Side-chain replacements in a nanobody designed against an acylphosphatase

The site considered here, on the acylphosphatase of Fervidobacterium nodosum, poses a problem of mixed chemistry. Its strands and adjoining loop place acidic and basic side chains beside nonpolar ones, so a binder has to accommodate charge and compensate for any polar group it shields from water.

The target sequence is: MLEVWKKWNVRGVVQGVGFRHFVKNVARAIGVRGYVKNEDDGSVTIVAGGNDEQIKELFRRIMEGNGWSYISDYDEIDLPKQEYKDFHVEF

The starting nanobody (VHH) is: EVQLVESGGGVVQPGGSLRLSCAASGFSISGYNLYWYRQAAGIERELIAAIVDRDNTVYVDSVKGRFTISRDNSENTMYLQMNSLRAEDTGLYYCATRRRGRYVPGKKYWGQGTLVTVSS

All structures and binding effects are computed, not measured. Numbering runs sequentially along each chain, without an antibody scheme. Replacements are always in the binder, and each candidate is built on and compared with the baseline, the best design so far.

The first candidate is Val52Phe + Gly101Val + Lys108Tyr. Val52 rests on target Ile77, Gly101 grazes target Tyr74 and Asp75, and Lys108 forms a salt bridge with target Asp78. The variant is predicted to be a severely compromised binder. No reliable pose emerges, and the effects of added bulk and lost charge cannot be separated.

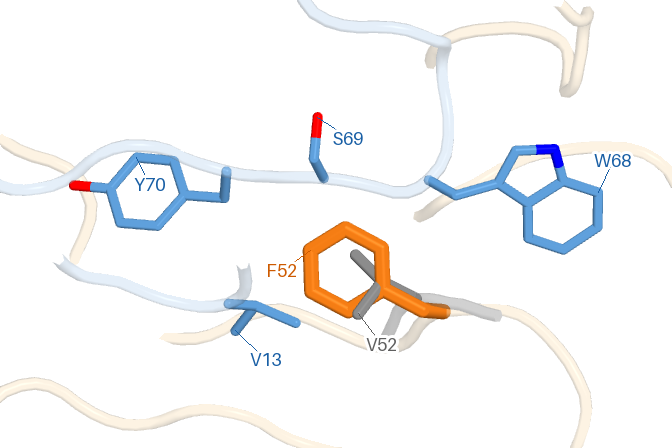
Val52Phe is shown with the binders superposed near target Val13, Trp68, Ser69 and Tyr70, with the old side chain gray, the new one orange and target residues blue. In every panel, a dashed line is a polar contact in that particular model; the text goes by what most predictions agree on, which may be fewer bonds.

Tyr59Trp enlarges a CDR2 residue that brushes target Pro80. The change hurts predicted binding. The binder can no longer be placed with confidence, possibly because the indole is too large for this edge of the interface.

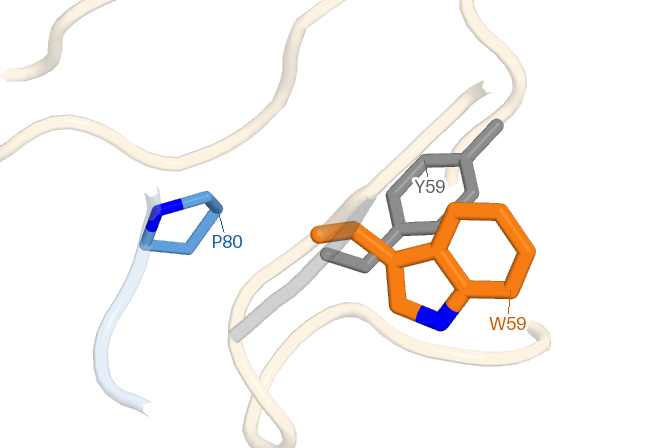
Tyr59Trp is shown with target Pro80.

Tyr103Arg alters a CDR3 residue whose backbone hydrogen-bonds to that of target Tyr74. With it included, the binder is expected to track the baseline closely, and it is not kept. Arg103 only skims target Tyr74 and Asp75, but binder Ala50 gains packing on target Pro80 and the backbone of binder Arg102 bonds to target Asp75, which may compensate.

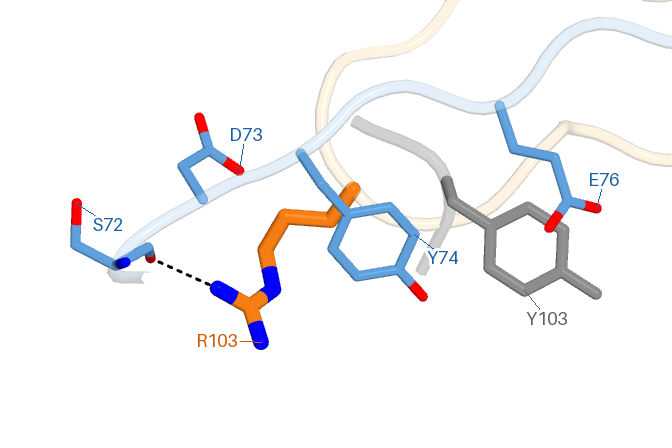
Tyr103Arg is shown with target Ser72, Asp73, Tyr74 and Glu76.

Ser28Thr adds a methyl group to a CDR1 residue with no lasting target contact. Following this replacement, the nanobody is predicted to bind about as strongly as before, and the baseline stands. Thr28 also stays clear of the target, which probably explains the indifference.

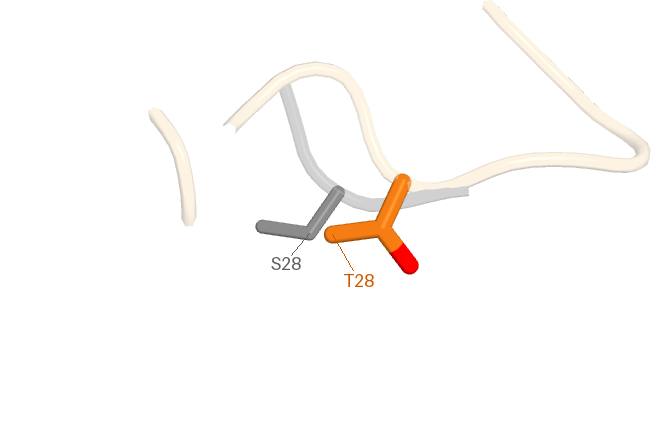
Ser28Thr is shown, with no target residue near enough to draw.

Lys107Glu reverses the charge of a CDR3 residue that makes no persistent contact with the target. In the model it seems favorable to binding, and it enters the baseline. Glu107 finds no partner either, although the backbone of binder Arg102 gains a hydrogen bond to target Asp75. The effect is presumably indirect, perhaps through the shape of this strongly basic loop.

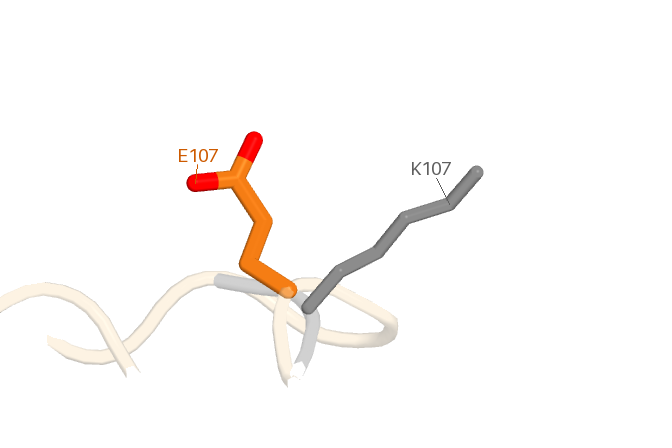
Lys107Glu is shown, with no target residue in drawing range.

The next candidate is Asn33Arg + Tyr35Ile + Tyr59Phe. Asn33 and Tyr59 lightly contact target Ile77 and Pro80, respectively, while Tyr35 lies against target Asp78 and hydrogen-bonds to its backbone. Relative to the baseline, predicted binding deteriorates sharply. The nanobody docks differently, with Arg33 bonding to the backbone of target Glu64 and both Arg33 and Ile35 meeting target Tyr70. Losing the Tyr35 contacts may contribute, but no replacement is isolated.

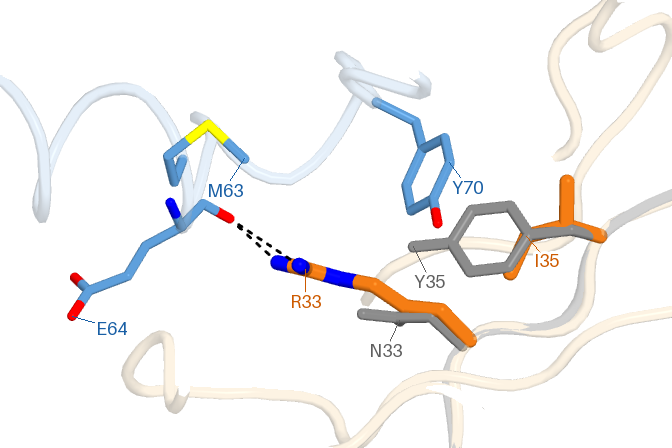
Asn33Arg + Tyr35Ile is shown with the binders superposed near target Met63, Glu64 and Tyr70.

Arg98Asn replaces a CDR3 arginine that forms salt bridges with target Glu76 and Asp78 while lying near target Lys6. The variant behaves as a weaker binder in the model. Asn98 hydrogen-bonds to the backbone of target Glu76, and binder Tyr103 loses its packing on that residue. A short, neutral amide is probably a poor substitute for a cation that reaches both carboxylates.

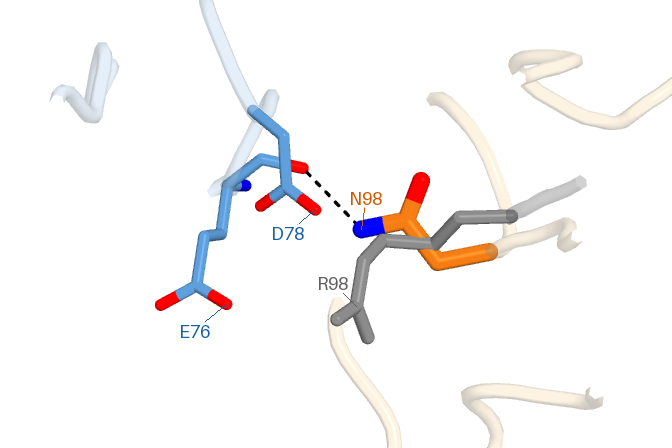
Arg98Asn is shown with target Glu76 and Asp78.

Tyr59Ala + Arg98Lys + Arg102Gln alters the same arginine, the tyrosine beside target Pro80, and Arg102, which leans on target Asp73 and bonds through its backbone to target Asp75. The change greatly hurts computed binding. Ala59 and Gln102 preserve their predecessors' contacts, whereas Lys98 scarcely reaches target Glu76 and Asp78. Positive charge alone may be insufficient at 98, although the other replacements could share the blame.

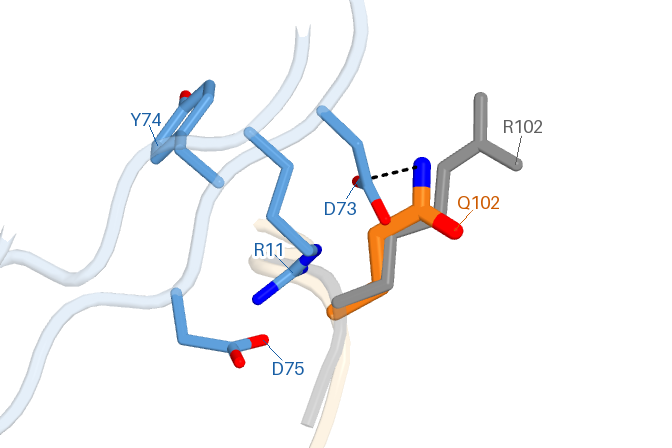
Arg102Gln is shown with target Arg11, Asp73, Tyr74 and Asp75.

Tyr103Asn + Val104Glu + Gly106Ser falls within CDR3. Tyr103 pairs backbones with target Tyr74 and rests against it and target Glu76, while the other two have no stable contacts. With this set included, the binder is expected to outbind the baseline, and all three are carried forward. Asn103 keeps the backbone pairing, adds a side-chain hydrogen bond to the target Tyr74 backbone, and fits against target Asp73 and Tyr74. The Glu104 backbone also bonds to target Tyr74, binder Pro105 settles on target Glu76, and Ser106 remains unengaged. These gains plausibly outweigh the hydrogen bonds lost by binder Tyr35 and Arg102 and the latter's approach to target Arg11.

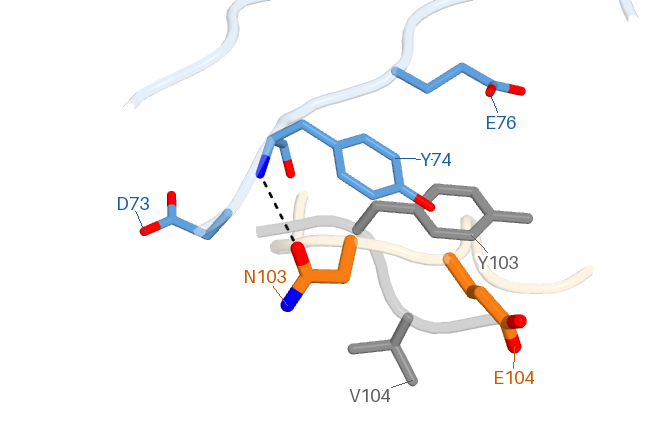
Tyr103Asn + Val104Glu is shown with target Asp73, Tyr74 and Glu76.

Ala50Gly removes a CDR2 methyl group that sits on target Pro80. Following this replacement, the nanobody is predicted to bind much more weakly. Gly50 has no consistent contact, and new hydrogen bonds from binder Tyr35 and Tyr37 to target Asp78 do not make up the difference. Lost nonpolar packing and a more flexible backbone are both likely costs.

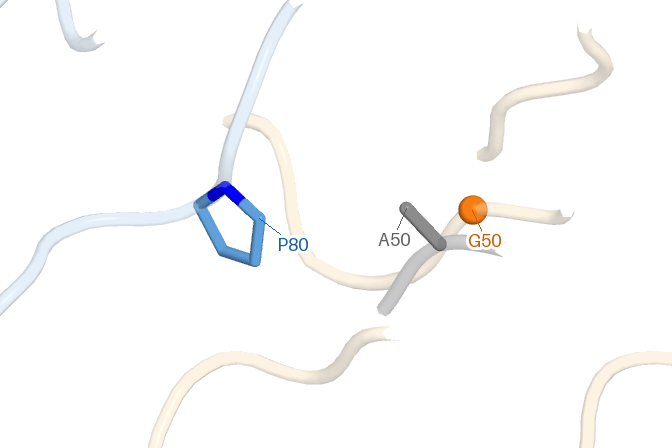
Ala50Gly is shown with target Pro80.

Arg102Gln, on its own, replaces a residue that now forms a salt bridge with target Asp73, close to target Arg11. Placed in the baseline, it appears unfavorable to modelled binding. Gln102 makes only glancing contact with target Tyr74 and Asp75, suggesting that the ion pair is worth more than relief from the neighboring positive charge.

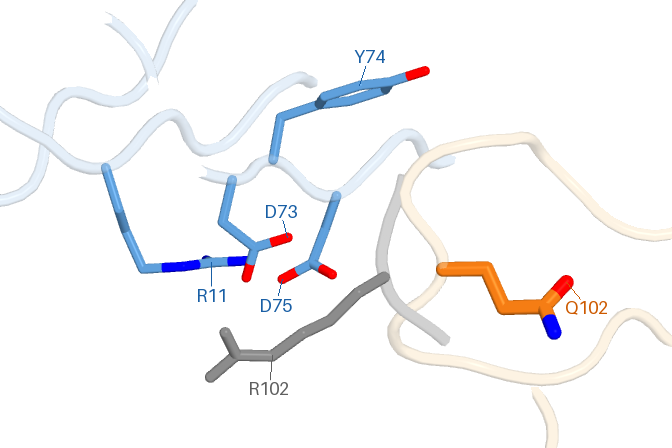
Arg102Gln is shown beside target Arg11, Asp73, Tyr74 and Asp75.

In Tyr35Arg + Arg98Tyr + Gly101Asn, the old residues supply packing on target Asp78, a salt bridge to it, and slight contact with target Tyr74 and Asp75, respectively. Against the baseline, computed binding deteriorates greatly. No dependable pose is found, so the cause is uncertain, but an arginine at 35 does not rescue a design lacking one at 98 in this combination.

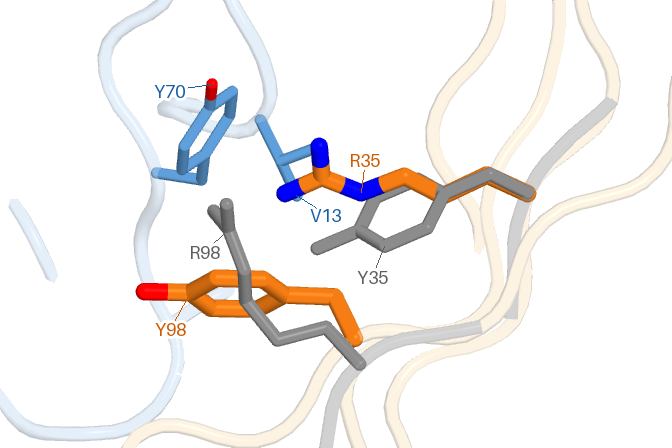
Tyr35Arg + Arg98Tyr is shown with the binders superposed near target Val13 and Tyr70.

Arg98Asn + Arg102Met + Asn103Gly replaces the salt-bridge partners of target Asp78 and Asp73 and the amide bonded to target Tyr74. The variant is modelled as a far poorer binder. Its placement is unresolved, plausibly because three polar anchors disappear together.

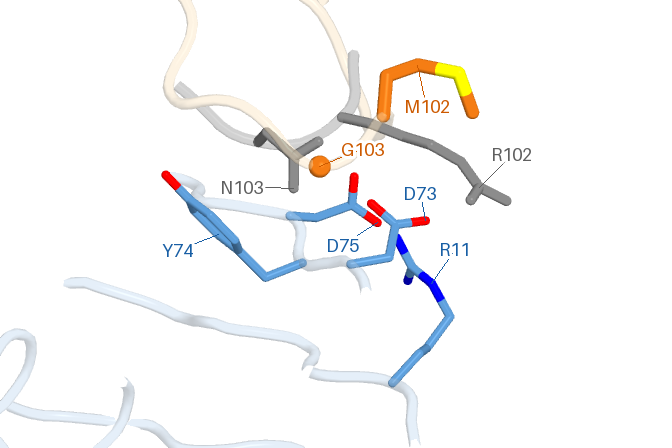
Arg102Met + Asn103Gly is shown with target Arg11, Asp73, Tyr74 and Asp75.

Glu107Phe puts an aromatic ring where the glutamate has no regular target partner. The change strongly hurts predicted binding. Phe107 has no partner either, so the contacts do not explain the result.

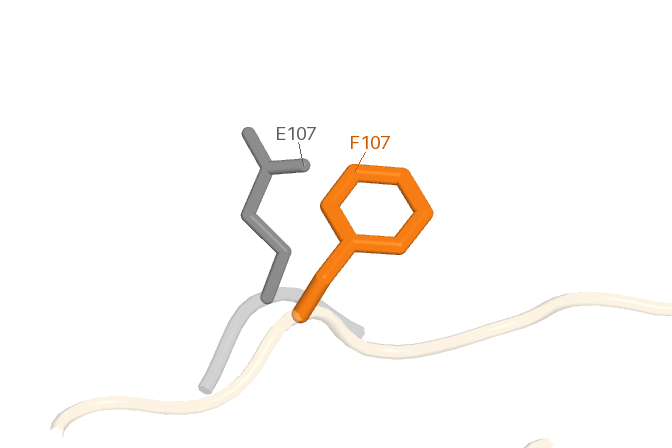
Glu107Phe is shown, with no target residue close enough to include.

Val52Asn + Tyr59Leu + Asn103Trp changes the valine on target Ile77, the tyrosine skirting target Pro80 to Gln82, and the asparagine bonded to target Tyr74. With these included, the binder is expected to fall far short of the baseline. The pose shifts, with Trp103 lying against target Lys6, Trp8, Lys56, Phe59 and Glu76. Asn52 stays on target Ile77 and bonds to the target Glu76 backbone, but binder Ala50 leaves target Pro80 and binder Asp53 loses its salt bridge to target Lys7. The new packing apparently fails to repay the displaced contacts.

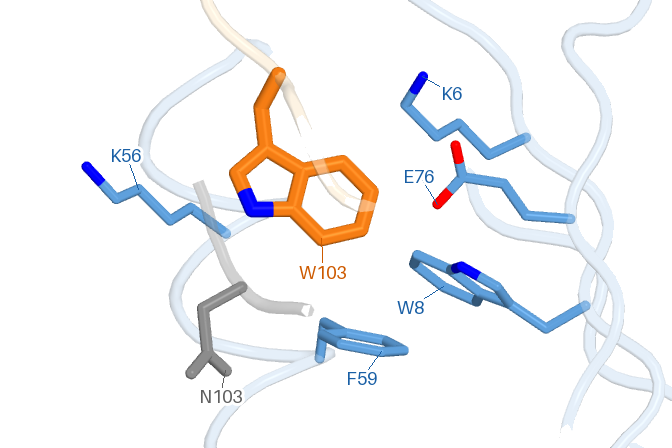
Asn103Trp is shown with the binders superposed near target Lys6, Trp8, Lys56, Phe59 and Glu76.

Asn103Tyr restores the starting residue in place of the amide that contacts target Asp73 and Tyr74. Following this replacement, predicted binding is much weaker. Tyr103 still meets target Tyr74 through packing and a backbone hydrogen bond, but the side-chain bond is gone, as is the bond from binder Glu104. This isolates the value of Asn103 in this baseline, where its compact amide probably holds the loop against the target strand.

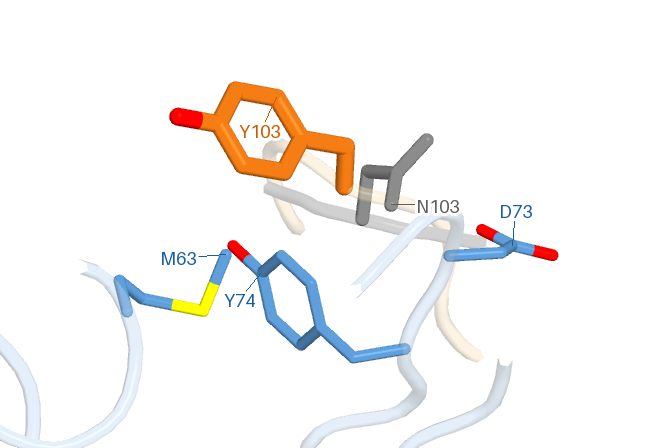
Asn103Tyr is shown with target Met63, Asp73 and Tyr74.

Glu104Arg reverses the charge of a residue whose backbone bonds to target Tyr74. In the model it seems unfavorable to binding. Arg104 keeps that bond, so direct contacts give no explanation, though further positive charge may be unwelcome in an arginine-rich loop.

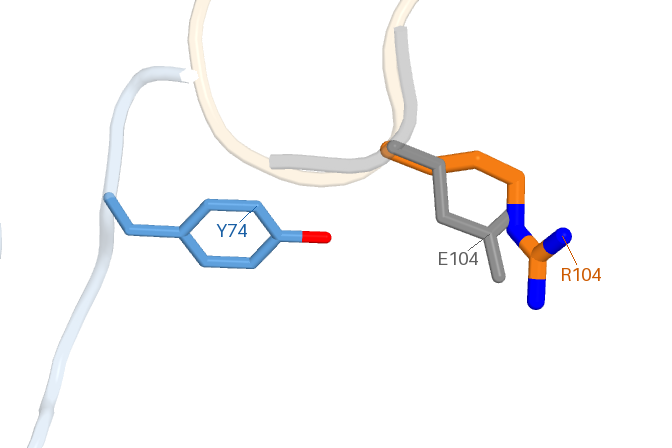
Glu104Arg is shown with target Tyr74.

Ala50Lys + Val58Thr + Pro105Leu alters two residues resting on target Pro80 and the proline against target Glu76. Relative to the baseline, predicted binding falls steeply. No trustworthy pose results. Added polarity around target Pro80 and a less constrained CDR3 are possible causes that this candidate cannot distinguish.

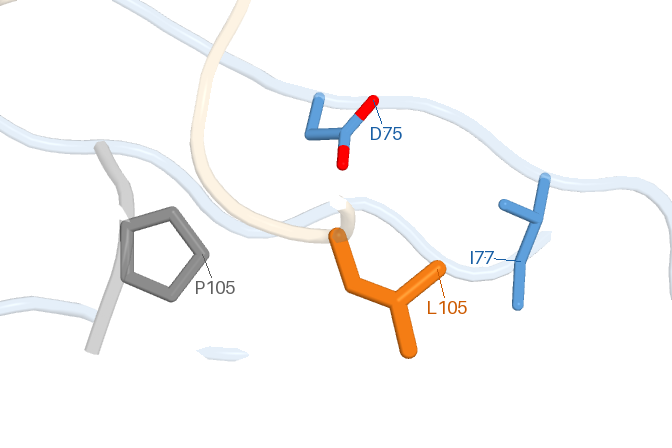
Pro105Leu is shown with the binders superposed near target Asp75 and Ile77.

The best design carries Tyr103Asn + Val104Glu + Gly106Ser + Lys107Glu. Its interface is modelled with confidence, and it is predicted to bind far better than the starting nanobody.

Its sequence is: EVQLVESGGGVVQPGGSLRLSCAASGFSISGYNLYWYRQAAGIERELIAAIVDRDNTVYVDSVKGRFTISRDNSENTMYLQMNSLRAEDTGLYYCATRRRGRNEPSEKYWGQGTLVTVSS

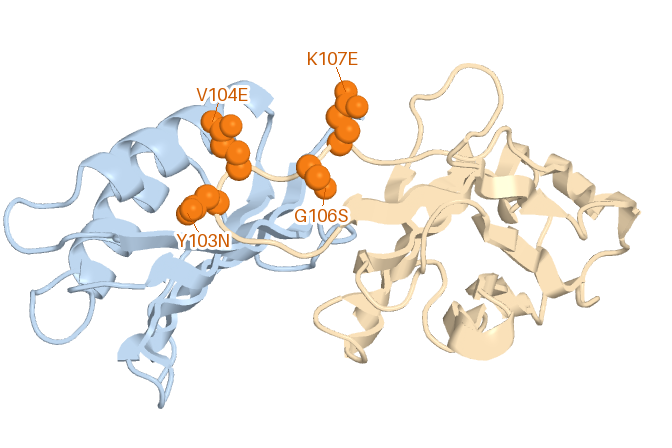
The whole final complex is shown with the target pale blue, the binder pale orange and the side chains that differ from the start as orange spheres.

The predictions favor a binder that follows the target from Asp73 to Pro80 and matches its changing chemistry. Arginines at binder positions 98 and 102 pair with target Asp78 and Asp73, and asparagine at 103 hydrogen-bonds to the backbone of target Tyr74. Binder Lys108 and Asp53 add salt bridges to target Asp78 and Lys7, although neither is tested alone. The nonpolar part favors alanine over glycine at binder position 50, which joins binder Leu47 and Val58 on target Pro80, while binder Val52 covers target Ile77. Binder Tyr35 and Pro105 complete the packing against target Asp78 and Glu76. Glutamate is preferred to arginine at binder position 104 and to lysine or phenylalanine at 107, probably for indirect reasons. The predictions argue against neutralizing either interface arginine, stripping the methyl group from position 50, or placing tryptophan at 59 or an aromatic ring at 103 or 107.